Target, an ester cyclase from Microbacteriaceae: MSDEENFELVRRFNQVPGKDLSVLDELVAPDFVVHGGNGLEVRGRESWRQFLLTAGEQFQGEDVESGIDELIGNGDLVAERWWIRTPVGIRRGITLHRVADGKLQEDWVVFEDIPADGATPPAAAS

Starting binder, a nanobody (VHH): QVQLVESGGGLVQPGRSLRLSCAASGYIFFFFYAAWYRQAPGKQRELVASIFGDGTTNYADSVKGRFTISRDNGKNTVYLQMNSLKPEDTAVYYCNVGLGDYWGQGTQVTVSS

Here is the predicted structure of the unmutated complex.
Amino acid sequence: MSDEENFELVRRFNQVPGKDLSVLDELVAPDFVVHGGNGLEVRGRESWRQFLLTAGEQFQGEDVESGIDELIGNGDLVAERWWIRTPVGIRRGITLHRVADGKLQEDWVVFEDIPADGATPPAAAS
Amino acid sequence: QVQLVESGGGLVQPGRSLRLSCAASGYIFFFFYAAWYRQAPGKQRELVASIFGDGTTNYADSVKGRFTISRDNGKNTVYLQMNSLKPEDTAVYYCNVGLGDYWGQGTQVTVSS
């Protein structure tokens, strides 16, 4: 695939809705692997779907913005520099994507979290 | 499916220590923060301590200097070390992570003579 086709696959992957994850069948391989940093691995498209149904919700609300600052392609690889802004802070990261057969095959992710000034969890909760 | 399980509570005398654990079946280090709340009967849940991914911590004034929050990303576990316990620390303690409604069933801490 061309670099631009690979870039579009990455853009679609980043826009996957929080609760309608059927599009993952088009975007990632069945044996898709994410190396999430700190020794984390998520192996399999179904495991990734489950991750997005649970932990991923924090990044998919109306007060969440995200963007891609850079996409760089070389053959089967796409390097992506990205950010997510939430009410409690900013996550910034770099992902290296490996693409084959029109689908994401493997991701290597590093990121940092920067709390918003004065951000804390709510002082009281129901 | 993230599940949080709190443990380590109990009945202790004033001045003693307890260490609470919150084990996650999911991937807790993908959350921006983890926090401990507590709830006494008839009261609202109140924040006790929080820890963000960069290690930044915050504490309620009532526990500052006595309680320490920490986490072990390799074990998907968040801890609350509670020293110099007082009767007013008596409550059910709950773990919470991230921006979502992920709560455990809580662990009872009772500080009594």

The site combined a helical stretch of the target (F51 to F59) with strands and loops around N38 to L40, T86 to R91 and F111 to P115. The nanobody's aromatic CDR1 lay across it, while CDR2 and the framework reached the target's proline-rich tail. Both chains are numbered sequentially, without an antibody scheme. All structures here were predicted, and every binding outcome was computed from them rather than measured.

## Design 1: L99F

Binder L99, in CDR3, rested against target Q58. With phenylalanine there, predicted affinity fell and the binder could not be placed reliably. The rigid ring may have fitted less easily than leucine. The starting design remained the parent sequence, the best so far and the basis for the next substitution.

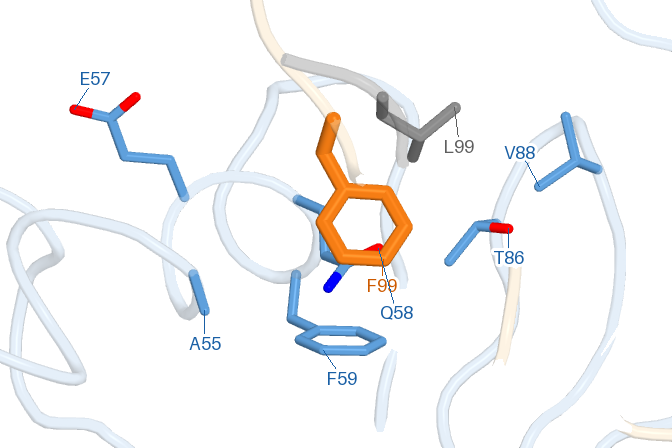
L99F near target Q58, F59 and T86, with the old side chain gray, the new one orange and target residues blue. These views use one predicted model apiece and draw its polar contacts as dashes; the description keeps to bonds found in a majority of the models.

## Design 2: F52Y

In CDR2, F52 touched target P115 and P121. The tyrosine version outperformed it in silico and became the parent sequence.

Y52 hydrogen-bonded to the backbone of target V88 and lay against V88, D113 and P115. The binder shifted, giving up some CDR1 contacts while its G53 backbone gained hydrogen bonds to target N38 and D113. The added hydroxyl probably anchored the loop while preserving aromatic packing.

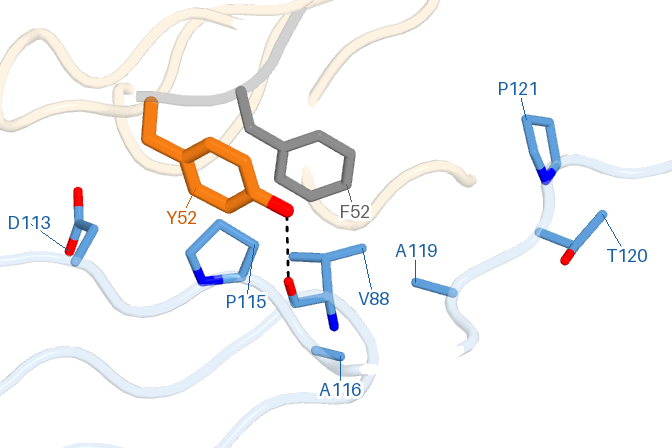
F52Y beside target V88, D113, P115 and P121.

## Design 3: Y52K+D54Y+G100L

Binder Y52 bonded to target V88, D54 ran along target F111 to D113, and G100 grazed target V88. Replacing all three made the modelled interface deteriorate sharply, leaving no dependable pose. Loss of the tyrosine anchor was a plausible cause, though the three effects could not be separated.

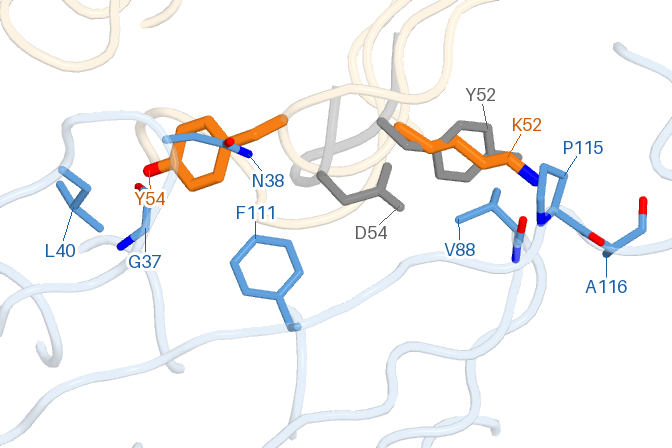
D54Y and Y52K near target N38, V88, F111 and P115.

## Design 4: Y52R+D54G+G55N

The same two CDR2 residues changed, now with G55, which brushed target N38. By the model, this design was far less likely to bind, and its placement was uncertain. Arginine can donate hydrogen bonds but may have been a poor substitute for the ring. Adding one glycine and removing another could also have altered the turn.

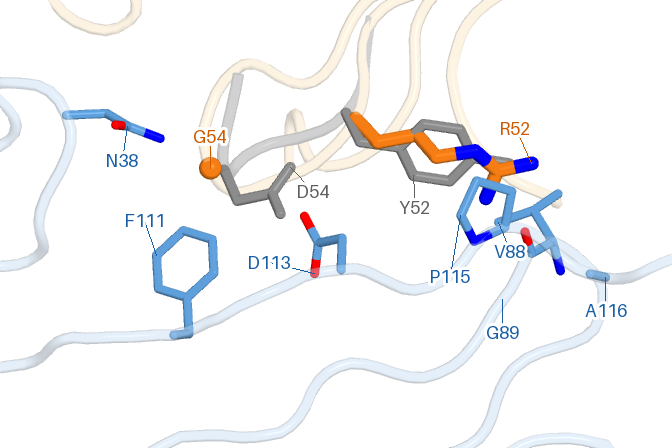
D54G and Y52R with target V88, F111, D113 and P115.

## Design 5: Y27R+F31Y+G100R

Binder Y27 lay on target T54, while F31 and G100 only skimmed target R91 and V88, respectively. Predicted affinity rose, and all three substitutions were carried forward.

Y31 hydrogen-bonded to the backbone of target G36, nestled against target L40, F51 and F59, and bonded through its own backbone to target R91. Binder R100 reached target P122, and R27 made only glancing contact with target Q50. The fuller engagement at position 31 may have helped, but it was not tested alone.

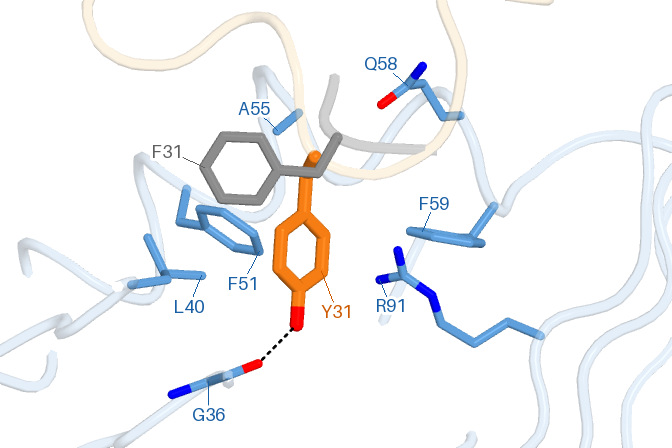
F31Y among target G36, L40, F51, F59 and R91.

## Design 6: F29S+F30G+D101K

In the parent sequence, F29 hardly reached target Q58, F30 had no consistent partner, and D101 grazed target A125. The modelled interface improved, making this the new parent sequence.

The backbone of G30 bonded to target Q58, and K101 formed a salt bridge with target E57, while S29 made no lasting contact. The pose shifted, and Y31 lost its contact with target L40 and its bond to R91. Shedding two underused rings may have let CDR1 settle, and the charge reversal plausibly suited the nearby glutamate.

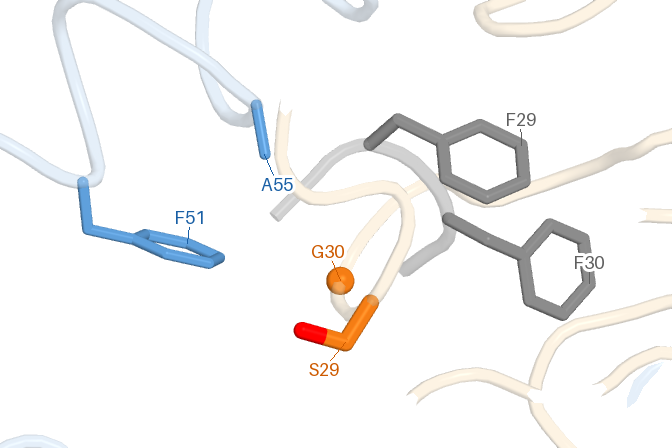
F30G and F29S near target F51 and A55.

## Design 7: Y33R

Y33, in CDR1, leaned on target V88. Arginine was predicted to be helpful and joined the parent sequence.

R33 touched the same valine, so the local contacts did not explain the gain. Elsewhere, binder S29 met target L40, and framework N73 bonded to the backbone of target N38. Binder R100 moved onto target V88, giving up target P122 and a salt bridge with D63.

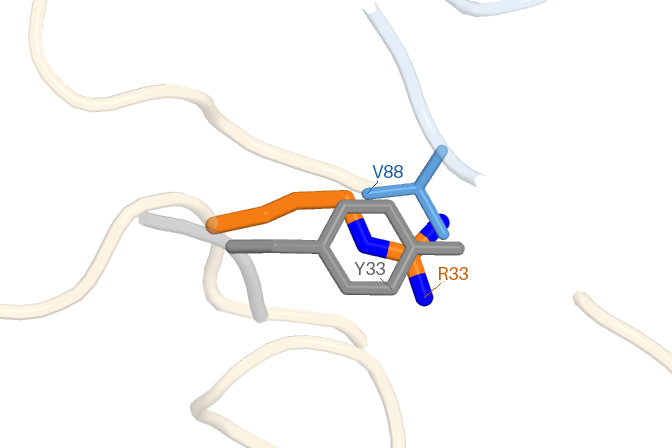
Y33R next to target V88.

## Design 8: Y31F

Binder Y31 now sat against A55 and Q58 on the target helix. Restoring phenylalanine was predicted to be harmless but offered no gain, so the parent sequence kept tyrosine. F31 held both contacts, although R100 left target V88. In this pose, the hydroxyl appeared dispensable.

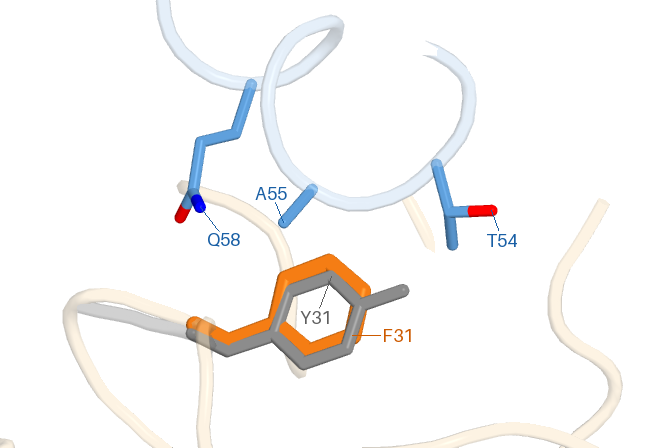
Y31F alongside target T54, A55 and Q58.

## Design 9: Y31S+Y52K+D54T

These substitutions replaced the binder ring on target A55 and Q58, the tyrosine bonded to target V88, and the aspartate beside target D113. The design underperformed badly in silico, with no trustworthy pose. Removing two contacting rings probably cost too much packing, although no single substitution could be blamed.

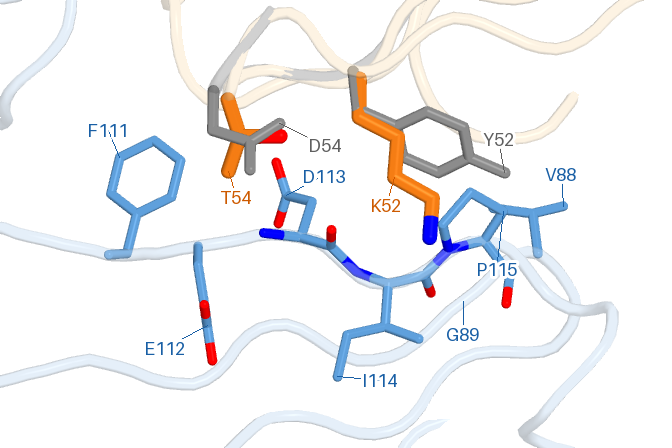
Y52K and D54T near target V88 and F111 to P115.

## Design 10: S29N+F32L+R33T

Binder S29 touched target L40, and R33 touched target V88. Between them, F32 packed against target F59, T86 and V88 to R91, its backbone bonding to target Q58 and R91. Predicted affinity fell steeply, and the model found no convincing arrangement. The many contacts of F32 made its loss a suspect, but the other changes may have contributed.

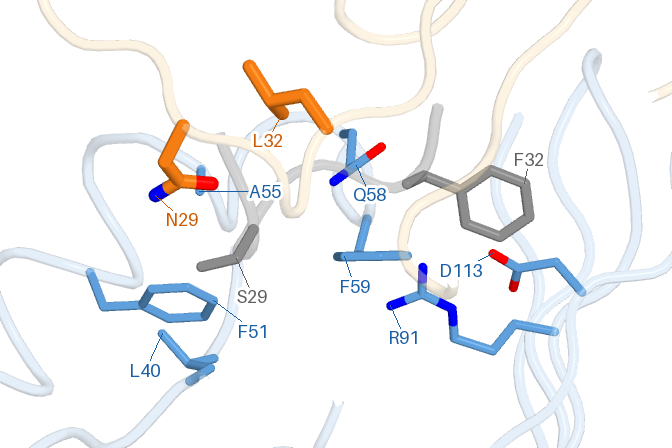
F32L and S29N with target L40, Q58, F59 and R91.

## Design 11: G30L+R33W+R100V

Binder G30 made a backbone hydrogen bond to target Q58, while R33 and R100 both contacted target V88. Together, the substitutions were predicted to be very harmful.

In a shifted pose, L30 kept the bond and added target F51 and A55, W33 stayed on target V88, and V100 had no stable partner. Binder S29, Y31 and Y102 lost their interactions with target L40, Q58 and E57, respectively. The new hydrophobic contacts apparently did not make up for the disturbance around them.

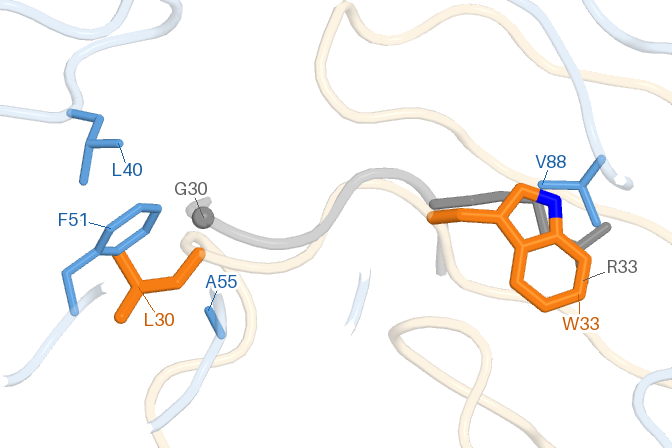
G30L and R33W near target L40, F51, A55 and V88.

## Design 12: R33G

This substitution removed the binder R33 side chain from target V88. The modelled interface deteriorated severely, and no reliable pose emerged. Since tyrosine and arginine had both served here, the position probably needed a substantial side chain to cover the valine or steady the loop.

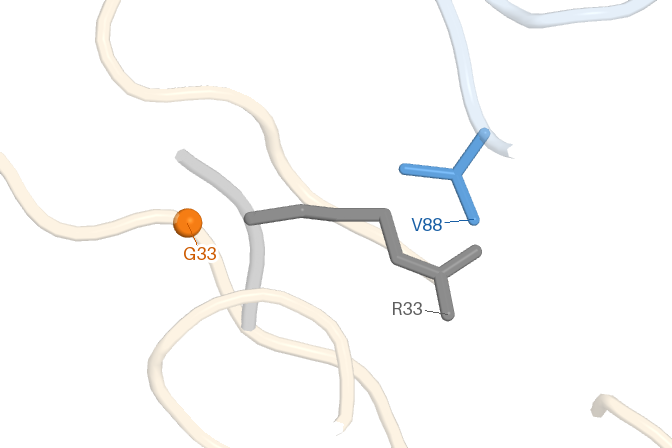
R33G beside target V88.

## Design 13: F32I

Binder F32, seated between target F59 and the T86 to R91 segment, was changed alone. Isoleucine left the nanobody far less likely to bind, by the model, and its position unresolved. Hydrophobicity seemed insufficient, perhaps because a branched chain cannot reproduce a flat ring's reach and shape.

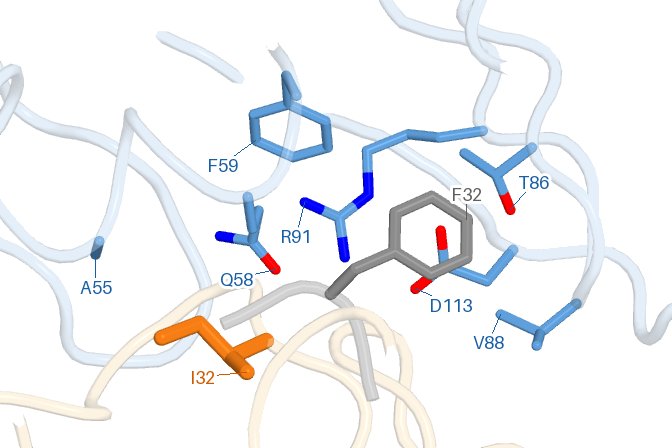
F32I among target F59, T86, V88 and R91.

## Design 14: D54G

Binder D54 lay along target F111 to D113 and hydrogen-bonded with D113, bringing two negative charges close together. With glycine, predicted affinity was essentially unchanged, and the parent sequence stood.

G54 retained a backbone bond to target D113, while several contacts elsewhere were exchanged. Relief of charge repulsion may have offset the lost side-chain interactions. This suggested that D54G was not the main problem in design 4, although that design had a different parent.

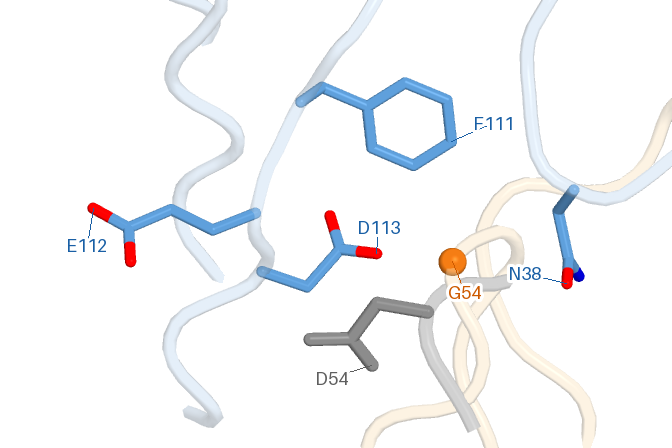
D54G near target N38, F111, E112 and D113.

## Design 15: F32Y

Here a hydroxyl was added to the binder ring that contacted target F59, I90 and R91, among others. The design underperformed by a wide margin in silico and could not be positioned with confidence. The same addition had helped at position 52, where it found a backbone partner. The close surroundings of position 32 may have offered neither room nor a partner.

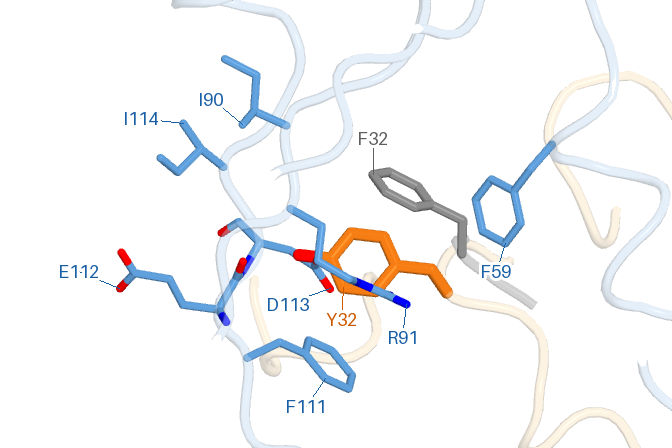
F32Y with target F59, I90, R91 and D113.

## Design 16: Y52V

Binder Y52 still bonded to the backbone of target V88 and covered target D113 and P115. Valine was predicted to be strongly harmful, yielding no credible pose. It lacks both ring and hydroxyl and was probably too short to span these residues. The result fitted the large losses in every combination that had removed Y52.

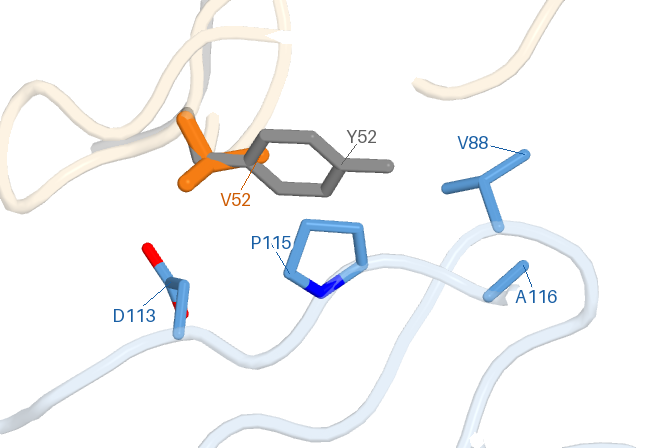
Y52V beside target V88, D113, P115 and A116.

## The final design

Design 7 was best overall and far outperformed the starting nanobody in silico, with a confidently predicted interface. It carried Y27R+F29S+F30G+F31Y+Y33R+F52Y+G100R+D101K.

Final sequence: QVQLVESGGGLVQPGRSLRLSCAASGRISGYFRAAWYRQAPGKQRELVASIYGDGTTNYADSVKGRFTISRDNGKNTVYLQMNSLKPEDTAVYYCNVGLRKYWGQGTQVTVSS

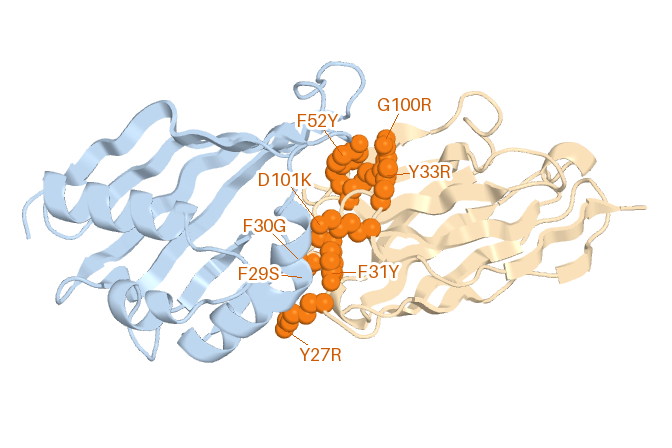
The final complex, with the target pale blue, the binder pale orange and side chains that differ from the start as orange spheres.

## What this target wants

The predictions favor an interface carried by three binder positions. Position 32 needs phenylalanine against target F59 and T86 to R91. Position 52 prefers tyrosine, with its ring on target P115 and its hydroxyl reaching the V88 backbone. Position 33 needs a substantial side chain over target V88, with arginine the best of those tried.

Around this core, the models favor backbone hydrogen bonds from CDR1 to target Q58 and R91, and from CDR2 to target N38 and D113. Binder position 31 accepts tyrosine or phenylalanine, and 54 accepts aspartate or glycine. Small residues at 29 and 30 and positive ones at 27, 100 and 101 were favored, though only as parts of combinations.

The predictions argue against an aliphatic residue or added hydroxyl at 32, glycine at 33, loss of the ring at 52, phenylalanine at 99, and combined hydrophobic substitutions at 30, 33 and 100.